Client: An arginine flanked by aspartates on one helix marks this site on an archaeal cytidylate kinase.

The target is: MLLTISGEIGSGKSTIARLASAKLGYPYISGGDIFRELAKEKGMTVDEFGALAEKEESIDRDLDRLLLDTLRKNRNMVVDSRLSGWLCFINGISALKVFVKAPLDIRVKRVMFRESRPEKTIRSEIRAREQSEMKRYKQYYDIDYSRTDIYDLIIDSGSRSAQEIADELYDRISSGRKK

The starting minibinder is: MEEDYEEIEVGKNYRIYVKSTEDDVSVILYDKKGREVLVVDLKGASKLRRKLVEIFFKKVAKQYE

Predicted complex (target, then binder):
């Protein structure tokens, strides 16, 4: 079964996805990791490359096309991308679709520790990125990213550890596999 | 159109087959029994799309080494 993990910026979705991948024995792919590696190859920070991607629609759309081809042609895989659940939903692809959220204060704190940057800067950047992404998803794909009814699971990582969440994802997938 | 083929060993148990043309890029990961583990076939080969597929498979290949 495909496992798609989407979520809010700083929700810990990548940690959960990697733990679930390891427990399931599934290959793992992250749209965010591919984006960051491409930024590095162009000699840009992630923020600089993000600004470029807002001007060059093809960057986001070609990454989404790669992820969609991956979702169509493969099974037993963990795909960590903000749009992977939506791509499965609108294209009729069978997957366990997971959305990871956490309170903003917790997400800001997690980003602070990762990046060693001031809280106020990080908070405003998260808000701006979320707003920009929602506009682009609506514009490109007619997706209302605020809708959560398309997901099979909505998980709050602010109150549960990444390992506890990964264990639940494993159990849900393994129960379906036993039948 | 020109077609380029490449096979890349990944650890002891896996092999990647890459097919690249002017228009398309296709990559398949095989296990040692010849079973397809992962497939990507991306149409409309731009420089960006080729680079994205390259990064994709480097990150997948590391998981099988």
């Amino acid at each position: 079964m495909l496992l798609t993990i989407s979520g809010e910026i700083g929700s810990g979705k990548s940690t959960i996805a990697r733990l679930a991948s390891a427990k399931l024995g599934y290959p793992y792919i992250s749209g965010g990791d591919i984006f960051r590696e491409l930024a590095k190859e162009k000699g840009m920070t992630v923020d600089e490359f993000g600004a470029l991607a807002e001007k060059e629609e093809s960057i986001d759309r070609d990454l989404d096309r790669l992820l969609l081809d991956t979702l169509r042609k493969n099974r037993n895989m963990v795909v960590d991308s903000r749009l992977s659940g939506w791509l499965c939903f609108i294209n009729g692809i069978s997957a366990l679709k997971v959305f990871v959220k956490a309170p903003l204060d917790i997400r800001v704190k997690r980003v602070m520790f990762r990046e060693s940057r001031p809280e106020k800067t990080i908070r405003s950047e998260i808000r701006a990125r979320e707003q920009s992404e929602m506009k682009r998803y609506k514009q490109y794909y007619d997706i209302d990213y605020s809708r959560t009814d398309i997901y099979d699971l909505i998980i709050d990582s602010g109150s549960r550890s990444a390992q506890e969440i990964a264990d639940e994802l494993y159990d849900r997938i393994s129960s379906g596999r036993k039948k | 159109m020109e077609e380029d083929y490449e096979e890349i060993e990944v650890g002891k148990n896996y092999r990647i087959y890459v097919k690249s043309t002017e228009d398309d890029v296709s990559v398949i990961l095989y296990d040692k029994k010849g079973r397809e583990v992962l497939v990507v076939d991306l149409k409309g080969a731009s420089k960006l799309r080729r680079k994205l597929v390259e990064i994709f498979f480097k990150k997948v290949a590391k998981q099988y080494e």

How do they meet?

Consultant: That arginine is target R65, between D62 and D69. The binder's fourth strand runs along this helix, while the binder's own helix covers a hydrophobic patch that includes target I29, I34 and L66. The structures are computed, and every effect reflects a prediction about the interface rather than a measurement.

Client: For the first step, how do R49F, Q63R and Y64L affect recognition of the target?

Consultant: Predicted recognition suffers greatly. On the binder helix, R49 originally pairs with target D62, Q63 hydrogen-bonds to the backbone of target Y28, and Y64 rests against target P27. The variant cannot be placed reliably, so its contacts are unknown, and no single mutation can be blamed.

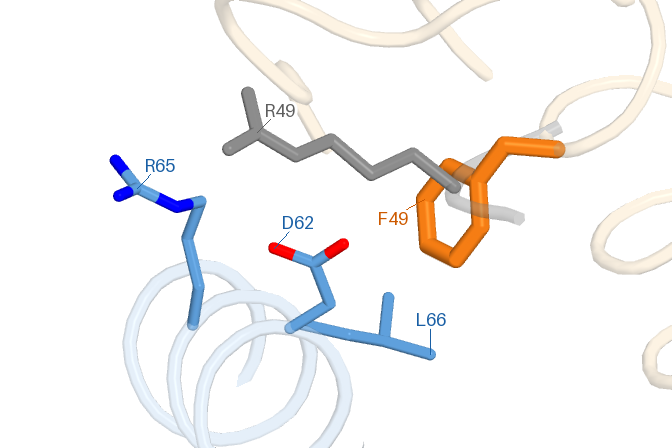
R49F overlaid on the earlier pose near target D62, R65 and L66, with the old side chain gray, the new one orange and target residues blue. In every panel, a dashed line is a polar contact in that particular model; the text counts only contacts that most of the models share.

Client: Does the V40Y, I55F and K59N variant retain, exceed or fall short of the binding of the running best?

Consultant: It is predicted to fall far short. In the starting design, strand residue V40 touches target L66, while on the binder helix I55 meets target I34, E37 and L38, and K59 lies against target D33 and E37. The larger aromatic side chains might crowd the interface, but no dependable arrangement emerges to show it.

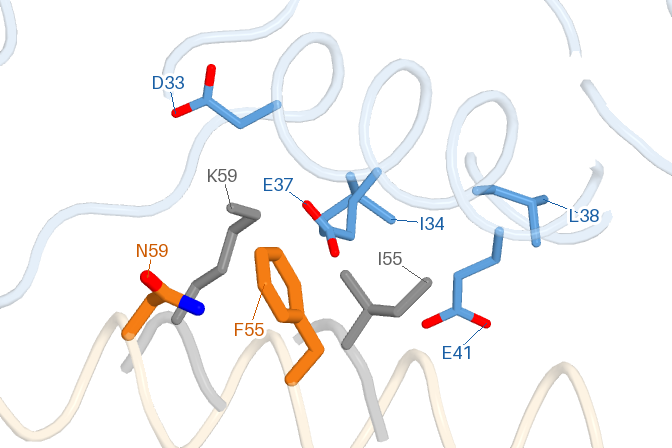
I55F and K59N superimposed on the earlier pose, with target D33, I34, E37, L38 and E41.

Client: Which direction does affinity move with I55W alone?

Consultant: Sharply downward, in the prediction. Again the binder has no clear placement. I infer that the space beside target I34 and L38 suits a compact, branched isoleucine and cannot accommodate a broad indole ring.

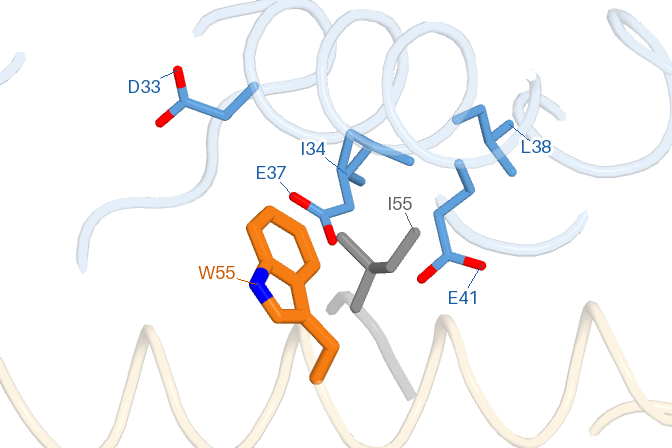
I55W beside target D33, I34, E37, L38 and E41.

Client: Could you help me understand what Y64F does to recognition?

Consultant: Modelled recognition looks essentially the same. Either ring at this end of the binder helix lies against target P27, suggesting that the tyrosine hydroxyl adds little. The starting design remains the running best.

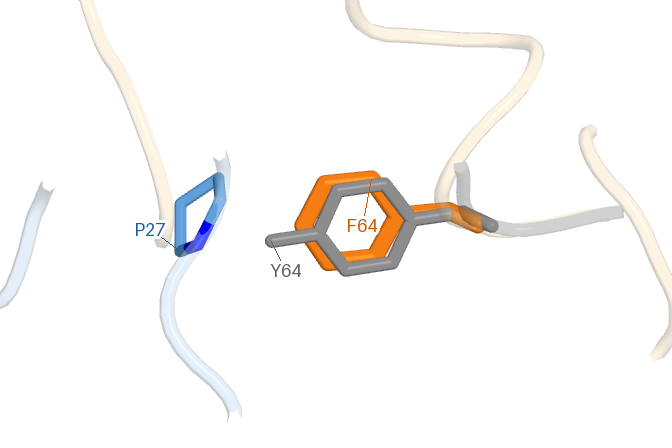
Y64F next to target P27.

Client: How does F56W compare with the running best?

Consultant: Its computed binding falls far short. Like phenylalanine, tryptophan at this helix position contacts target I29, I34, L66 and T70, but binder D41 loses a backbone hydrogen bond to target K73. The extra bulk may shift the binder enough to disturb its strand, though the contacts hardly explain so large a drop.

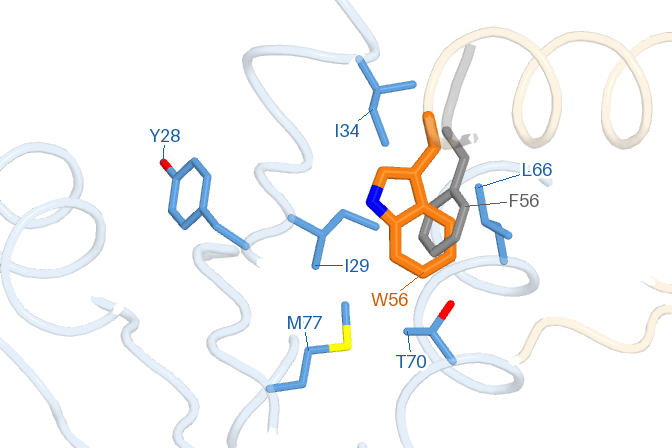
F56W among target Y28, I29, I34, L66, T70 and M77.

Client: Where does S46R take the affinity?

Consultant: Predicted affinity goes steeply downward. Binder S46 sits in the loop before the helix and only grazes target D62. Arginine could in principle pair with that aspartate, but the variant has no trustworthy pose. Its length, or another positive charge near target R65, may be the difficulty.

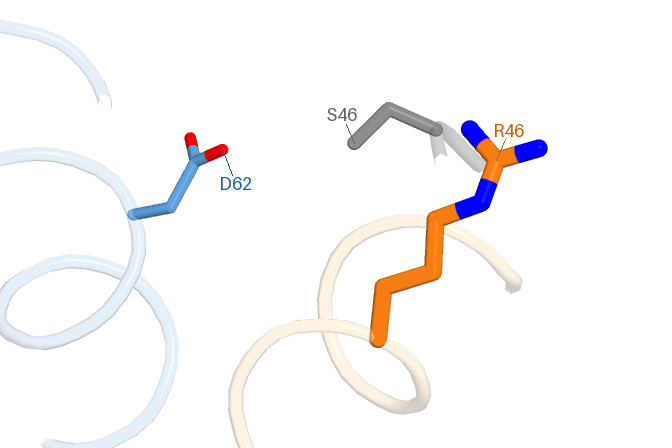
S46R laid onto the earlier pose near target D62.

Client: What is the effect of R49E on recognition?

Consultant: Predicted recognition improves, and this becomes the running best. Binder R49 forms a salt bridge with target D62 but sits close to the like charge of target R65. Glutamate reverses that arrangement, bridging to R65 while lying near D62.

Binder K43 also gains a backbone hydrogen bond to target R65, binder S46 gains a hydrogen bond to target D62, and binder L38 reaches target N74, although binder L42 and V60 lose some packing. Relieving repulsion between the arginines plausibly lets the strand and loop settle against the target.

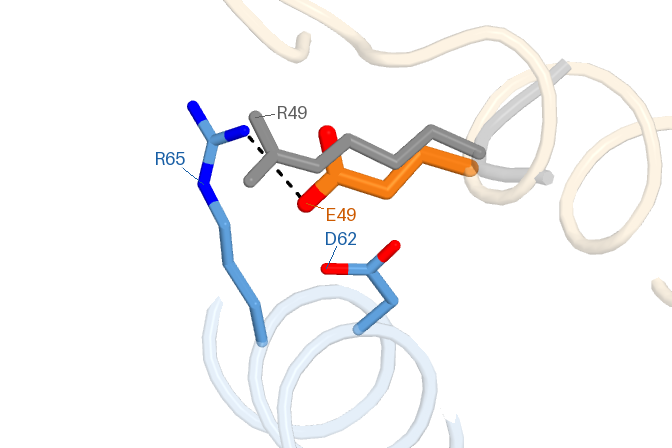
R49E with target D62 and R65.

Client: On that background, do E7L, D41E and F56Q together retain, exceed or fall short of its binding?

Consultant: They exceed it in the prediction, and all three are carried forward. Binder Q56 keeps phenylalanine's contacts with target I29, I34 and L66, and hydrogen-bonds to target T70. An amide may suit this spot, where a hydroxyl borders hydrophobic side chains.

Binder E41 keeps the aspartate's backbone hydrogen bonds to target D69 and K73, and position 7, on the first strand, has no lasting target contact either way. Elsewhere, binder L42 regains target R65 and binder V60 regains target I29, while binder Y64 leaves target P27. This step cannot assign the gain to any one mutation.

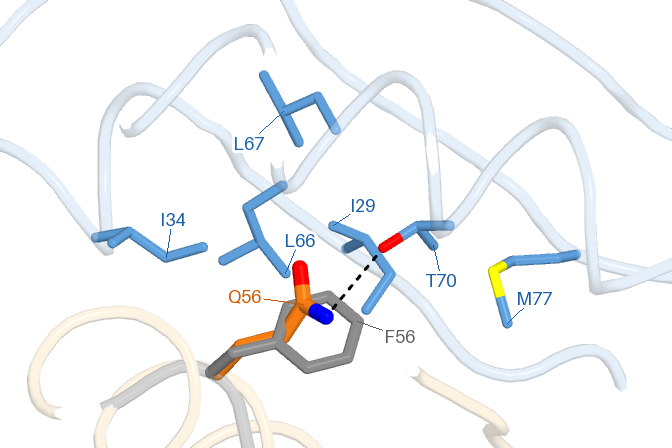
F56Q among target I29, I34, L66, L67, T70 and M77.

Client: Which way does affinity move with I55P?

Consultant: Far downward, as modelled. Binder I55 nestles against target I34, E37, L38 and E41, whereas proline only brushes E37. Proline also lacks the backbone hydrogen that helical bonding needs, so lost packing and a disturbed helix probably both contribute. A new salt bridge from binder E41 to target K73 does not make up for the change.

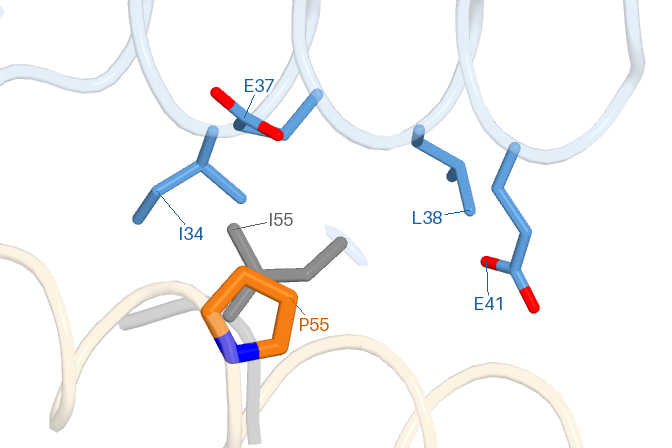
I55P facing target I34, E37, L38 and E41.

Client: How well does the binder recognise the target with E41D, E49Y and Q56W?

Consultant: Recognition is predicted to suffer. Binder D41 preserves the strand's backbone bonds. Binder Y49 lies against target D62, R65 and L66 but gives up the salt bridge. Binder W56 still hydrogen-bonds to target T70 and also reaches target S30, while binder L42 and L48 each lose some contact. Tryptophan is a suspect, given F56W earlier, but it is not isolated here.

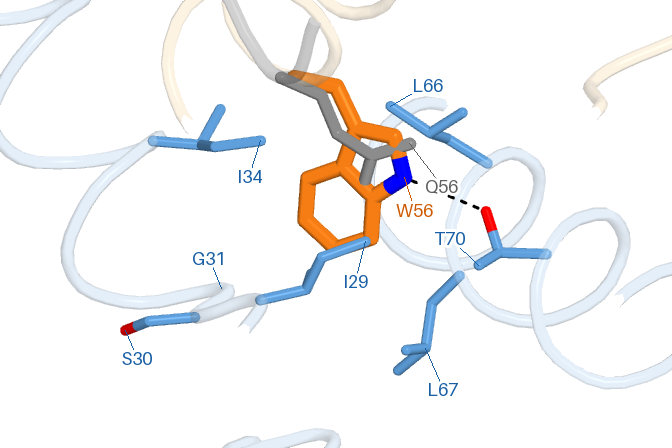
Q56W with target I29, S30, G31, I34, L66, L67 and T70.

Client: Does K59L match the running best, exceed it or fall short?

Consultant: It roughly retains the predicted binding, so the running best stands. This helix position trades a salt bridge with target E37 for packing against target D33 and I34. Neighbouring binder K58 takes over the pairing with E37, which may offset the loss.

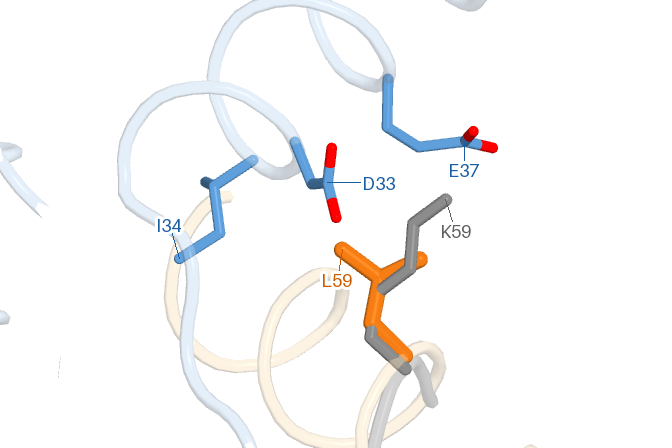
K59L near target D33, I34 and E37.

Client: And the direction of affinity with L48F?

Consultant: Computed affinity stays about where it is. Near the start of the binder helix, either side chain covers target L38, I59 and D62. Binder L52 gains contact with target L38, while binder S46 loses its hydrogen bond to target D62. There seems to be room for a ring here, with no clear benefit, and leucine stays.

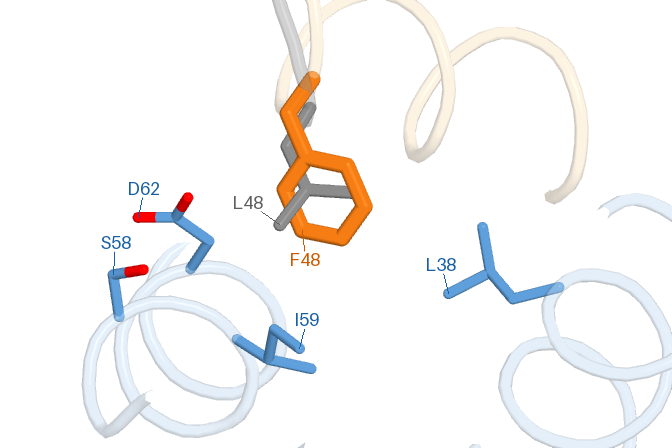
L48F beside target L38, S58, I59 and D62.

Client: What happens to recognition with E49S, K58R and K59L?

Consultant: It looks essentially unchanged in the prediction, and none of these helix mutations is kept. Binder S49 hydrogen-bonds to target D62 in place of the bridge to target R65, which gains a backbone hydrogen bond from binder G44. Binder R58 pairs with target E37 and E41, where K58 has no stable contact, and binder L59 again meets target D33 and I34. The salt bridge at position 49 appears replaceable, although these new contacts could be compensating.

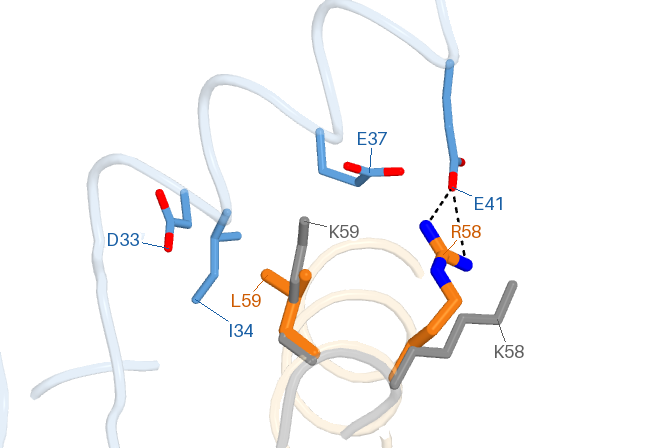
K59L and K58R with target D33, I34, E37 and E41.

Client: Where does K51R stand against the running best?

Consultant: It retains about the same expected binding and is not adopted. Either residue reaches from the binder helix to form a salt bridge with target E41, so the two positive side chains seem interchangeable here.

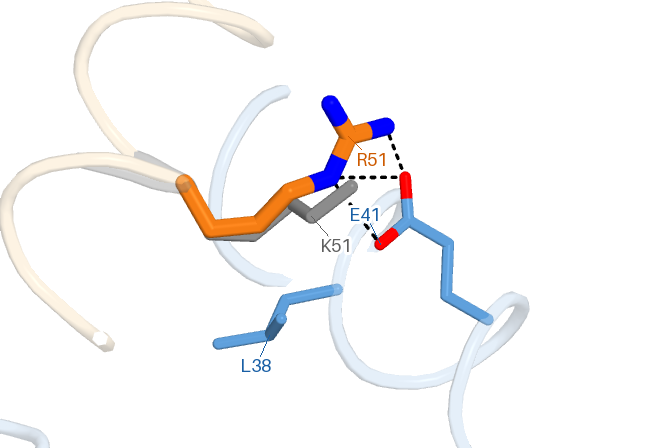
K51R near target L38 and E41.

Client: Which way do Y14W, E54A and K59L move affinity?

Consultant: Hardly anywhere, by prediction, so the running best is unchanged. Binder positions 14, on the second strand, and 54, on the helix, make no persistent target contact before or after. K59L repeats its exchange, with leucine against target D33 and I34 and binder K58 pairing with target E37.

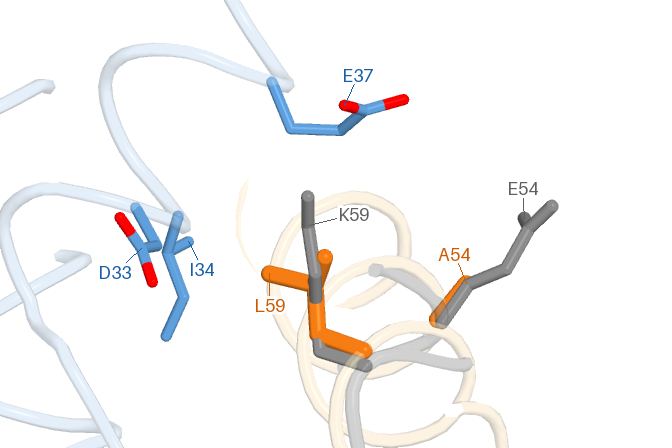
K59L and E54A, with target D33, I34 and E37.

Client: How does recognition respond to E9D, G44N and E49S?

Consultant: Modelled recognition is much the same, and these mutations are left behind. Binder position 9, on the first strand, has no steady partner on the target, and loop position 44 only skims target R65 as either residue. Binder S49 again hydrogen-bonds to target D62. Since serine holds up in both combinations, the benefit of R49E may owe more to removing arginine than to creating a salt bridge.

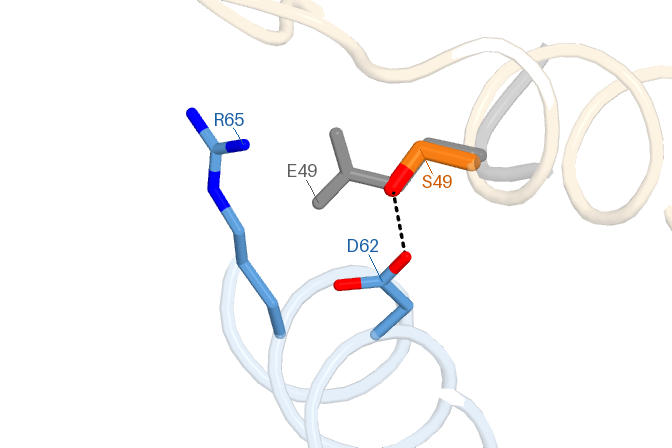
E49S with target D62 and R65.

Client: Which design comes out best overall?

Consultant: The one carrying E7L, D41E, R49E and F56Q. Its predicted binding is far better than the starting design's, and its interface is modelled with confidence.

Its sequence is: MEEDYELIEVGKNYRIYVKSTEDDVSVILYDKKGREVLVVELKGASKLERKLVEIQFKKVAKQYE

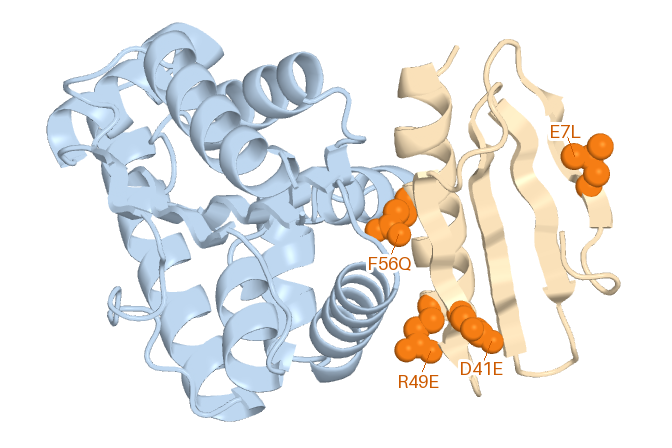
The whole final complex, with the target pale blue, the binder pale orange and the side chains that differ from the start as orange spheres.

Client: What does this target want from a binder?

Consultant: The predictions favor a strand and a helix working together. Binder V39, E41 and K43 make backbone hydrogen bonds along target R65, D69, K73 and N74. Hydrophobic binder L48, L52, I55 and V60 cover target I29, I34, L38, I59 and L63, with isoleucine the best residue tried at 55.

At binder position 49, facing target D62 and R65, they favor glutamate over arginine and appear to tolerate serine. At 56, they accept a glutamine that both packs and bonds to target T70, although its benefit is seen only alongside other mutations. Lysine or arginine at binder 51 complements target E41, and target E37 can take its positive partner from binder 58 or 59.

They argue against tryptophan at binder 55 or 56, proline at 55 and arginine at 46. Phenylalanine is tolerated at the helix ends, positions 48 and 64, but in the middle the predictions favor side chains of moderate size.